The target is the DUF3489 domain-containing protein from Erythrobacteraceae, and the binder is a nanobody; residues are numbered sequentially along each chain.

Target sequence: MTKTKEKKLNSSKANAKRKTKASIVEGLLAREDGASLDAIGKSTGWQTHSSRAFLTGLRKKGCELVRYKDGQGASIYKLTSRNVDEGTS

Starting nanobody sequence: QVQLVESGGGLVQTGGSLRLSCAASGRTSSLHPMGWFRQAPGKEREFVSSILLRNGITFYANSVKGRFTISRDNAKNTVYLQMNSLKAEDTAVYYCAASELKSLDLEDPDPYAYWGQGTQVTVSS

Folding the sequences together gives this model.
Amino acid sequence: MTKTKEKKLNSSKANAKRKTKASIVEGLLAREDGASLDAIGKSTGWQTHSSRAFLTGLRKKGCELVRYKDGQGASIYKLTSRNVDEGTS
Amino acid sequence: QVQLVESGGGLVQTGGSLRLSCAASGRTSSLHPMGWFRQAPGKEREFVSSILLRNGITFYANSVKGRFTISRDNAKNTVYLQMNSLKAEDTAVYYCAASELKSLDLEDPDPYAYWGQGTQVTVSS
């Protein structure tokens, strides 16, 4: 009983959020741990060059991104500020 | 327009602790990343730790995670690096660095416009 209702409710909740690949990537970048290009690719199905182009596009829109490395030497990207129109100043 | 002055270096035994300070003066309100690089003789300058002054987010090289802590004192325009559990491989000249850039590779020294003169840390067995 409750599992069936939770399944429908969860599906409805997911649909109401409506996700674009861009929105998913921005959410990953905003996490405390940021996101690697591999994580972006797994979430979107994008090739690496498309993921890099997306990051360049965010910078051109005025988003603030930093890059650093994890313990394996992989690049991690983190969104530290969206452009001025995305939130409270 | 910005000057950075490090202090707190010295000689310490393996397992010991040191606290480095970097005081920024001048037009400091536009600084964003501020942090530490180090250079051992014959090696390239390497990233140690950084704090983003506008929001307090911190970053660490894997080799120092869990042992080093970066912090800031907003009133003094000063950044600190608490270095615990020091090892011989931590021996280096430690440089304070800062940038006004808001999007950058934190581990690349090239985008950092402001540098201190460095302070020697020597960890002996």

Structures and outcomes alike are computed: a model's prediction, not a laboratory assay, decides how each mutant fares.

The starting nanobody is the first best design so far. Phe59, in its CDR2 loop, packs against the target's Val66, Tyr68 and Lys78, while the side chain of Ser103, in CDR3, hydrogen-bonds to the backbone of the target's Leu65. Determine whether the Phe59Leu, Ser103Glu mutant retains, exceeds, or falls short of the predicted binding of the best design so far.

It falls far short of it, by prediction. Neither new side chain can be placed with confidence. Leucine lacks the aromatic ring that Phe59 sets against the target's Tyr68, which may be part of the loss.

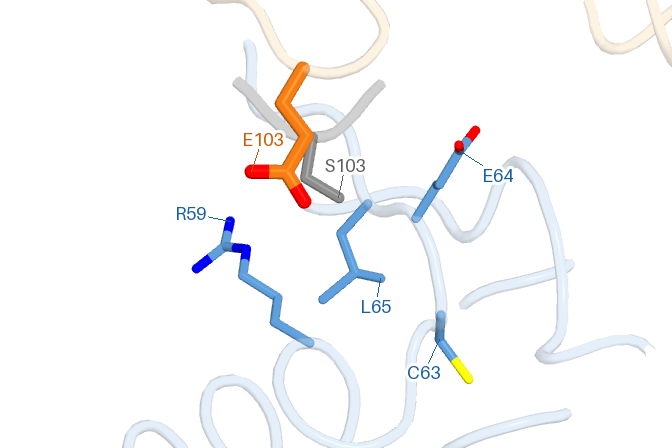
Close-up of the Ser103Glu swap near the target's Arg59, Cys63, Glu64 and Leu65, with the old side chain gray, the new one orange and the target's residues blue. The close-ups each come from a single predicted structure, whose polar contacts are dashed; the text follows the consensus of the predictions, so the two can differ.

Leu52, in CDR2, packs on the target's Thr80. Leu106, in CDR3, packs on the target's Val66, and its backbone hydrogen-bonds with that of Arg67. Can you tell me, please, whether predicted binding to the target gets worse or better with the Leu52Tyr, Leu106Tyr mutant?

Much worse, most likely. The model gives no dependable position for either tyrosine. Tyrosine is larger and more polar than leucine, which probably suits the contact with the target's Val66 poorly.

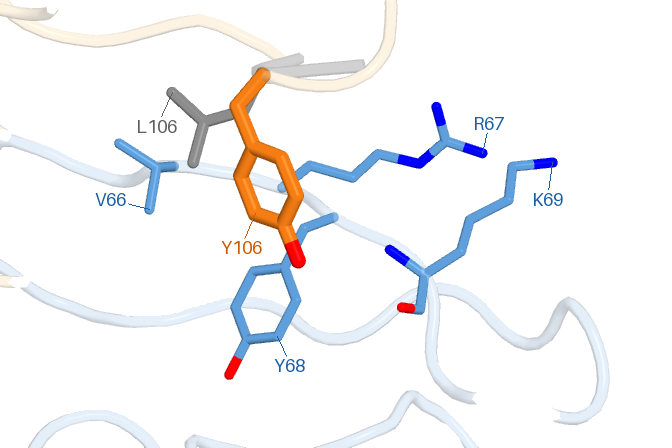
Close-up of the Leu106Tyr swap, laid onto the earlier design's pose, near the target's Val66, Arg67, Tyr68 and Lys69.

Now Leu52, on the target's Thr80, becomes valine, and Phe59, on the target's Val66, Tyr68 and Lys78, becomes methionine. How should the Leu52Val, Phe59Met mutant be ranked against the best design so far in binding the target?

Below it, the model predicts. Where the new side chains settle is uncertain. Methionine is greasy but has no ring, so lost aromatic contact is again a plausible cause.

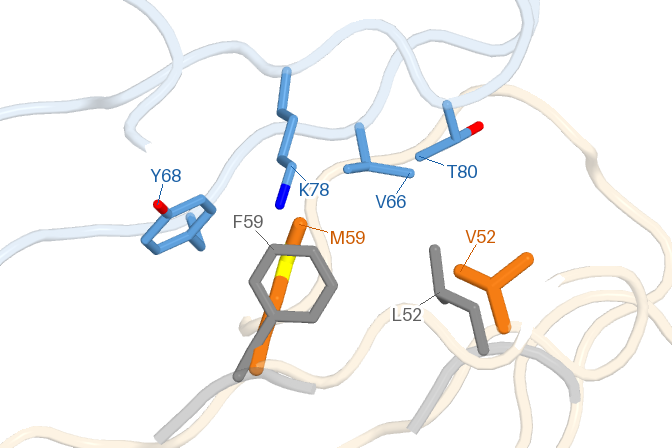
Close-up of the Leu52Val and Phe59Met swaps near the target's Val66, Tyr68, Lys78 and Thr80.

Asn55, in CDR2, only grazes the target's Thr80. Glu107, in CDR3, packs on the target's Tyr68 and Lys69, and its side chain hydrogen-bonds to the backbone of Lys69. Does Asn55Thr together with Glu107Gln favour binding or disfavour it?

The pair disfavours it, by prediction. Thr55 grazes Thr80 just as asparagine did. Gln107 keeps its packing but loses the hydrogen bond, and it is also neutral where glutamate's negative charge suited the target's Lys69, a likely contributor.

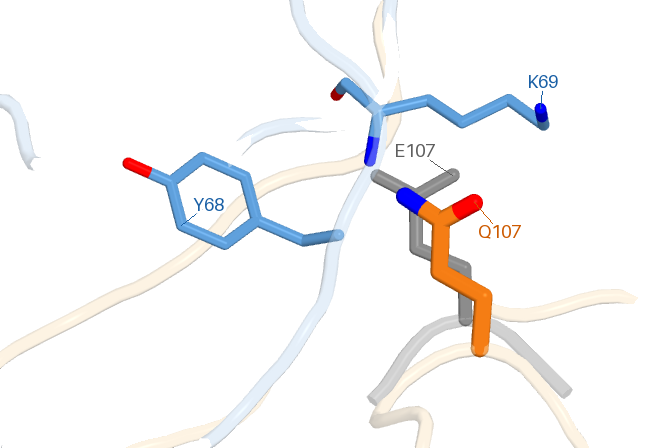
Close-up of the Glu107Gln swap near the target's Tyr68 and Lys69.

Three swaps come next: Leu52Phe, Phe59Leu and Asp105Tyr. Leu52 and Phe59 make the CDR2 contacts already described; Asp105, in CDR3, packs on the target's Arg67 and forms a salt bridge with it. Is this mutant worse at binding the target than the best design so far?

Yes, it is predicted to be far worse. No reliable placement emerges for any of the three. Tyrosine cannot replace the negative charge that Asp105 offers Arg67, which may account for some of the damage.

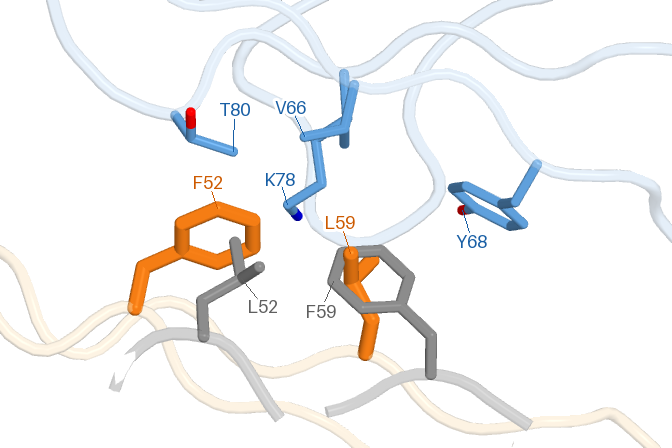
Close-up of the Leu52Phe and Phe59Leu swaps near the target's Val66, Tyr68, Lys78 and Thr80.

Consider Ser103Asn, Leu104Lys and Leu106Ile, all in CDR3. Ser103 hydrogen-bonds through its side chain to the Leu65 backbone, Leu104 pairs backbone to backbone with the target's Leu65 and Arg67, and Leu106 packs on Val66 while pairing with Arg67. Would the mutant bind the target better or worse than the best design so far?

Worse, the model expects. Ile106 keeps its predecessor's contacts and adds Tyr68, and the binder's His32 gains a hydrogen bond to the target's Glu64. But Asn103 touches its neighbours only lightly, and Lys104 loses the pairing with Leu65. Lys104 also lies against the target's Arg59, where like charges probably repel.

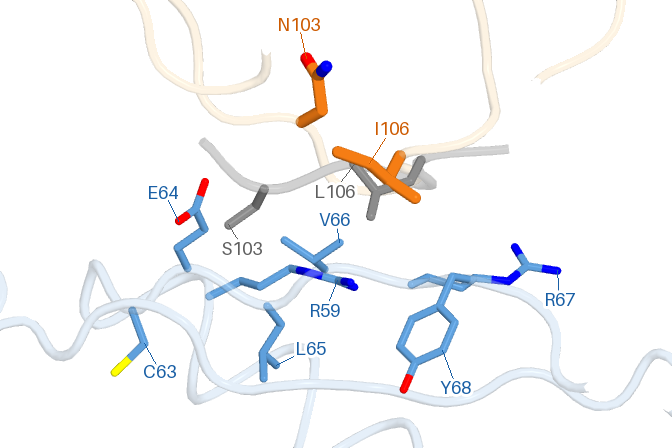
Close-up of the Ser103Asn and Leu106Ile swaps near the target's Arg59, Cys63, Glu64, Leu65, Val66, Arg67 and Tyr68.

Arg54, in CDR2, forms a salt bridge with the target's Glu64, and Leu106 still packs on Val66. Determine whether the Arg54Tyr, Leu106Trp mutant retains, exceeds, or falls short of the predicted binding of the best design so far.

It falls far short of it in the model, with both new side chains left without a trusted position. Tyrosine carries no positive charge to pair with Glu64, a probable part of the cost.

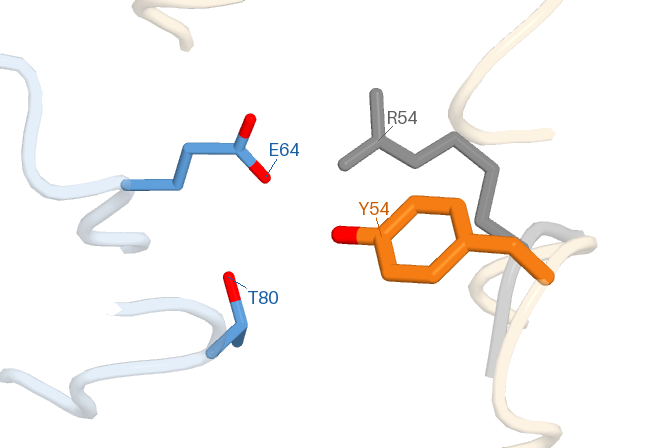
Close-up of the Arg54Tyr swap, laid onto the earlier design's pose, near the target's Glu64 and Thr80.

His32, in CDR1, lightly touches the target's Glu64 and Thr80; Lys102, in CDR3, packs on Glu64; Asp108, also in CDR3, has no lasting contact with the target. Can you tell me, please, whether predicted binding gets worse or better with the His32Phe, Lys102Pro, Asp108Ser mutant?

Better, most likely. Phe32 now packs on Glu64, the Pro102 backbone hydrogen-bonds with that of Leu65, and the side chain of the binder's unchanged Asn62 reaches the backbone of the target's Asp70. These added contacts may explain the gain, though the share of each swap is unknown. All three are carried forward.

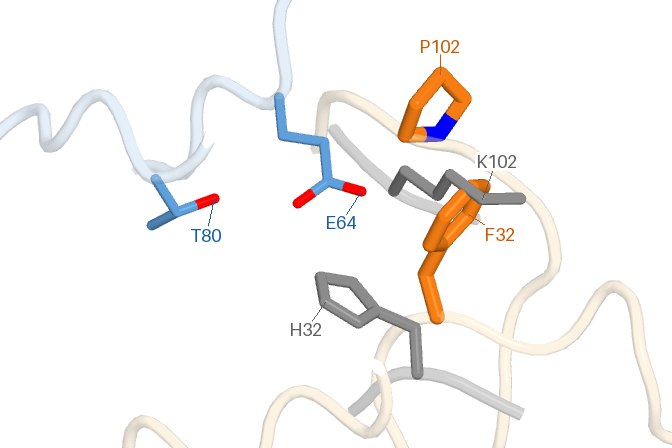
Close-up of the His32Phe and Lys102Pro swaps near the target's Glu64 and Thr80.

In this new best design so far, Phe32 packs on the target's Glu64, the Asn55 side chain hydrogen-bonds to the Thr80 backbone, and Asp105 keeps its salt bridge with Arg67. How should the Phe32Arg, Asn55Asp, Asp105Leu mutant be ranked against it in binding the target?

Far below it, by prediction. None of the new side chains finds a credible position. Leucine has no charge to offer Arg67, so losing the salt bridge probably hurts.

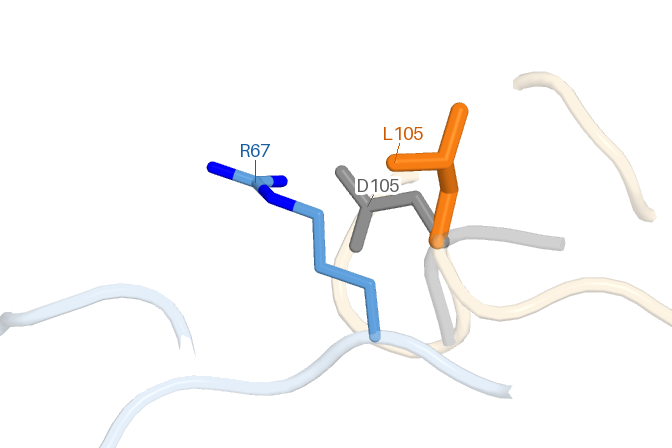
Close-up of the Asp105Leu swap, laid onto the earlier design's pose, near the target's Arg67.

Ile57, in CDR2, packs on the target's Lys78 and Thr80, and Leu106 packs on Val66. Does Ile57Leu together with Leu106Arg favour binding or disfavour it?

The pair strongly disfavours it, the model predicts, and neither residue's new contacts can be read with confidence. Arginine brings a positive charge to greasy Val66 and close to the target's own Arg67, a likely mismatch.

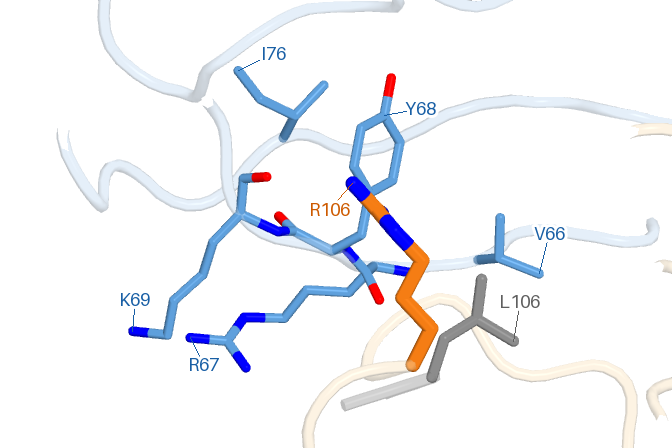
Close-up of the Leu106Arg swap, laid onto the earlier design's pose, near the target's Val66, Arg67, Tyr68, Lys69 and Ile76.

Asn55 still hydrogen-bonds to the Thr80 backbone, and Ser108 has no steady contact with the target. Is the Asn55Val, Ser108Asp mutant worse at binding the target than the best design so far?

No, it is predicted to be better. Val55 and Asp108 both lack steady target contacts, yet the side chain of the binder's Arg54 now hydrogen-bonds to the Thr80 backbone. That may make up for the bond lost at Asn55. Both swaps are carried forward, which returns position 108 to its starting residue.

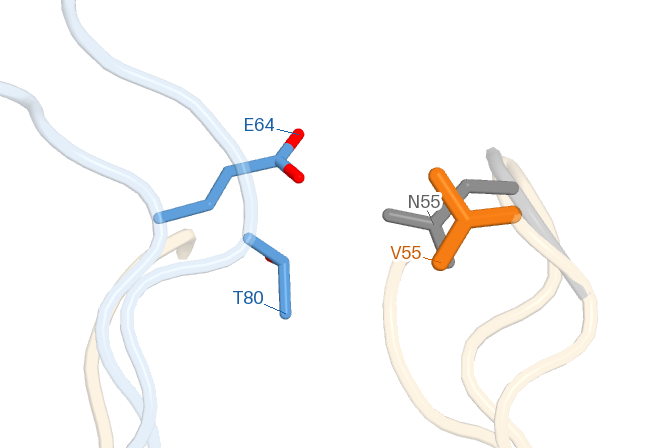
Close-up of the Asn55Val swap near the target's Glu64 and Thr80.

Phe32 now packs on the target's Glu64 and Val66, Asp105 bridges to Arg67, and Glu107 holds Tyr68 and Lys69. Would the Phe32Tyr, Asp105Glu, Glu107Trp mutant bind the target better or worse than the best design so far?

Far worse, by prediction, with no firm placement for any new side chain. Glu105 keeps the negative charge, so charge loss there is not the answer. Trp107, however, gives up the charge that faced Lys69, which may matter.

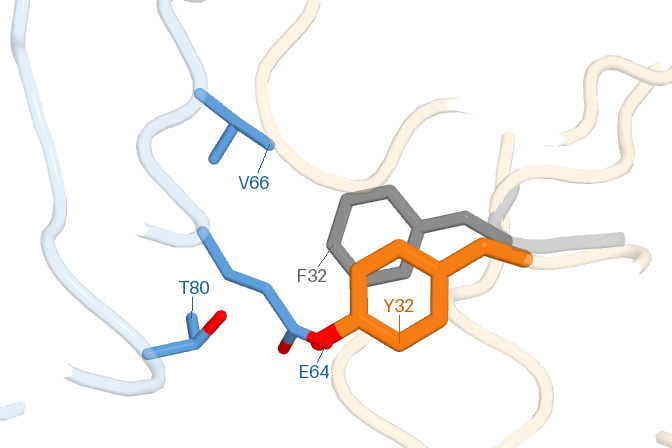
Close-up of the Phe32Tyr swap, laid onto the earlier design's pose, near the target's Glu64, Val66 and Thr80.

Take Phe32Tyr again, now with Ile57Val and Ser103Thr. Phe32 packs on the target's Glu64 and Val66, Ile57 on Lys78, and Ser103 on Arg59 and Leu65, with its side chain bonded to the Leu65 backbone. Determine whether this mutant retains, exceeds, or falls short of the predicted binding of the best design so far.

It falls far short of it, according to the model. All three swaps are chemically mild, and with no secure placement for the new side chains, the contacts do not explain so large a drop.

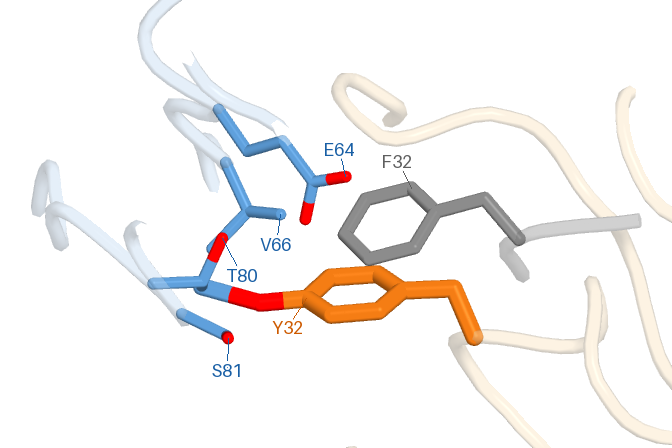
Close-up of the Phe32Tyr swap near the target's Glu64, Val66, Thr80 and Ser81.

Arg54 bridges to the target's Glu64 and bonds to the Thr80 backbone, while the Pro102 backbone pairs with that of Leu65. Can you tell me, please, whether predicted binding gets worse or better with the Arg54Lys, Pro102Phe mutant?

Much worse, most likely. The model cannot fix either new side chain. Lysine keeps the positive charge, so charge alone does not explain the fall; bulky Phe102 may fit poorly.

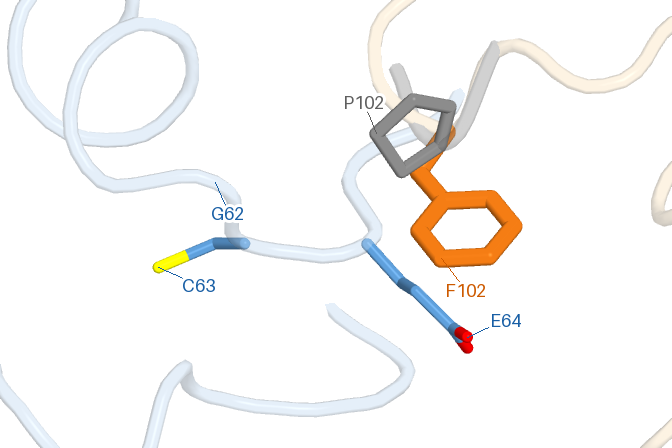
Close-up of the Pro102Phe swap, laid onto the earlier design's pose, near the target's Gly62, Cys63 and Glu64.

Ile57 packs on the target's Lys78, Ser103 bonds to the Leu65 backbone, and Leu106 packs on Val66. How should the Ile57Asn, Ser103Ala, Leu106Phe mutant be ranked against the best design so far in binding the target?

Far below it, by prediction, and the new contacts remain unresolved. Alanine has no hydroxyl, so its side chain cannot make serine's hydrogen bond, one probable loss among three swaps.

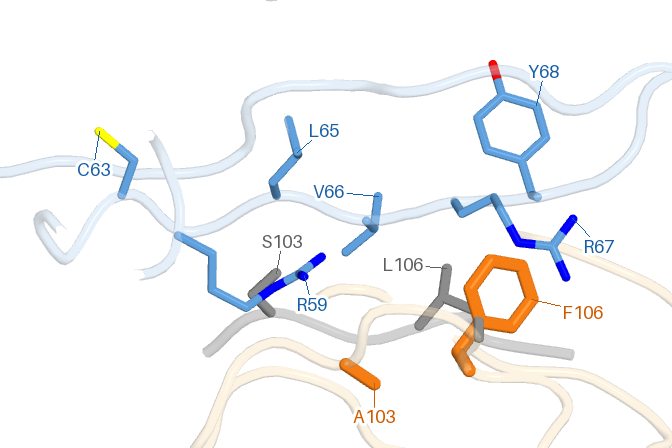
Close-up of the Ser103Ala and Leu106Phe swaps near the target's Arg59, Cys63, Leu65, Val66, Arg67 and Tyr68.

Leu52 now packs on the target's Val66 and Thr80, and the Pro102 backbone pairs with that of Leu65. Does Leu52Ile together with Pro102Val favour binding or disfavour it?

The pair favours it, the model predicts. Ile52 keeps Thr80 but lets go of Val66; Val102 keeps the backbone pairing and also packs on Glu64. That extra packing may tip the balance, though the two swaps are not separated. Both are carried forward.

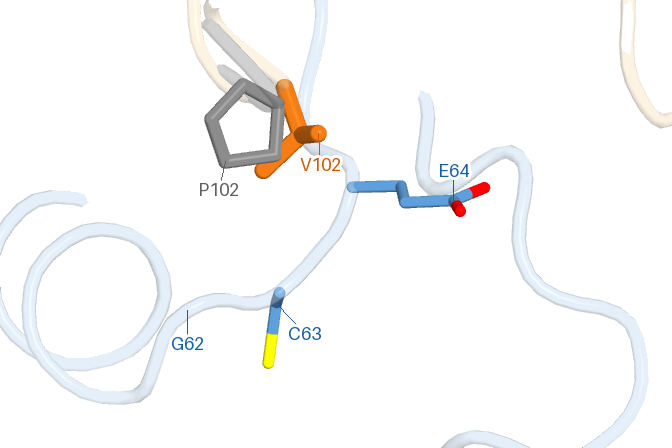
Close-up of the Pro102Val swap near the target's Gly62, Cys63 and Glu64.

The Leu104 backbone pairs with the target's Leu65 and Arg67, and Glu107 packs on Tyr68 and Lys69 while bonding to the Lys69 backbone. Is the Leu104Tyr, Glu107Arg mutant worse at binding the target than the best design so far?

Yes, it is predicted to be far worse, with neither new residue confidently placed. Arginine sets a positive charge near the target's Lys69, where glutamate offered a negative one, so repulsion is a likely factor.

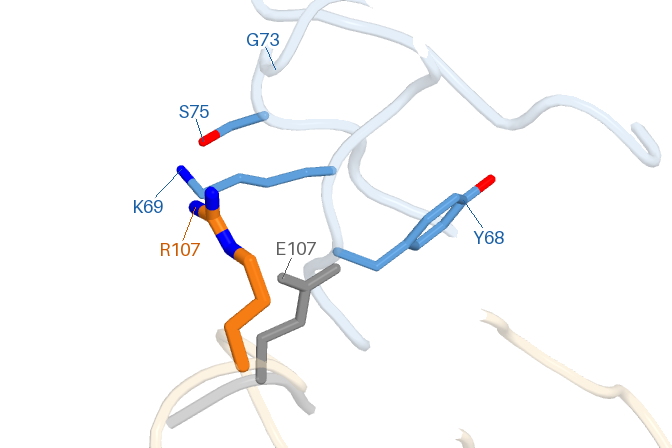
Close-up of the Glu107Arg swap, laid onto the earlier design's pose, near the target's Tyr68, Lys69, Gly73 and Ser75.

Phe59 packs on the target's Val66, Tyr68 and Lys78, and the Ser103 side chain bonds to the Leu65 backbone. Would the Phe59Ile, Ser103Glu mutant bind the target better or worse than the best design so far?

Far worse, the model expects, and it offers no convincing position for either side chain. Isoleucine, like leucine and methionine before it, lacks phenylalanine's ring, which may again contribute.

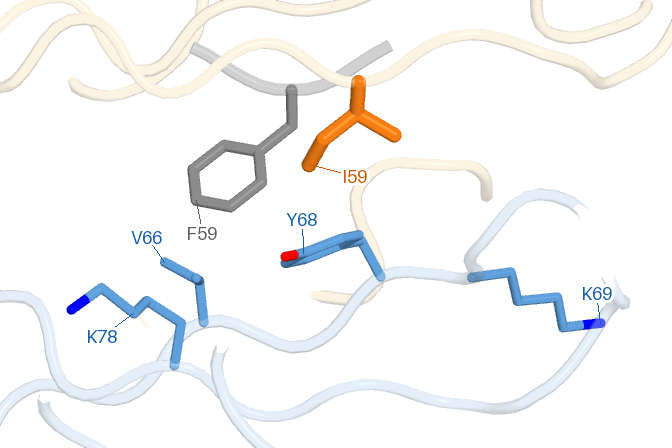
Close-up of the Phe59Ile swap near the target's Val66, Tyr68, Lys69 and Lys78.

The overall best is therefore the mutant that gained Ile52 and Val102. It differs from the start by His32Phe, Leu52Ile, Asn55Val and Lys102Val, and is predicted to bind far better.

Final nanobody sequence: QVQLVESGGGLVQTGGSLRLSCAASGRTSSLFPMGWFRQAPGKEREFVSSIILRVGITFYANSVKGRFTISRDNAKNTVYLQMNSLKAEDTAVYYCAASELVSLDLEDPDPYAYWGQGTQVTVSS

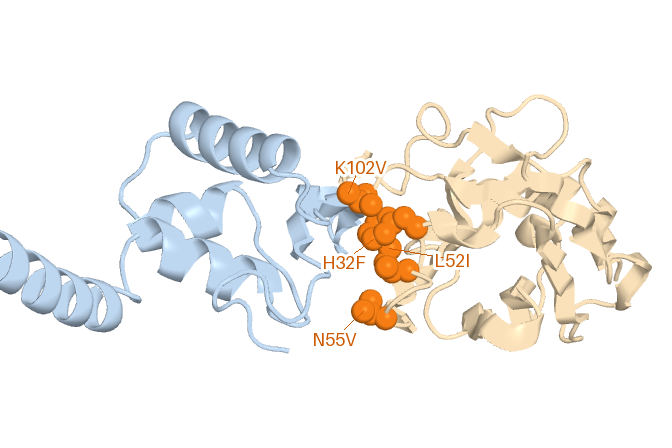
The whole final complex, with the target pale blue, the binder pale orange, and the side chains that differ from the start shown as orange spheres.

What does this target want from a binder? The predictions favor a CDR3 whose backbone pairs with the target's Leu65 and Arg67, flanked by well-matched side chains: a small serine at 103, leucine at 104 and 106, aspartate at 105 facing Arg67, and glutamate at 107 facing Lys69. In CDR2 they favor an aromatic phenylalanine at 59 against Val66, Tyr68 and Lys78, arginine at 54 for Glu64, and isoleucine at 57. Every replacement tried at these positions is predicted to lose, but always alongside other swaps, so the cost of each remains uncertain. Phenylalanine at 32, isoleucine at 52, and valine at 55 and 102 belong to the mutants that gain, also in company. The predictions advise against putting positive charge beside Arg59, Arg67 or Lys69, removing the negative charges that face Arg67 and Lys69, or trading Phe59 for a side chain without a ring.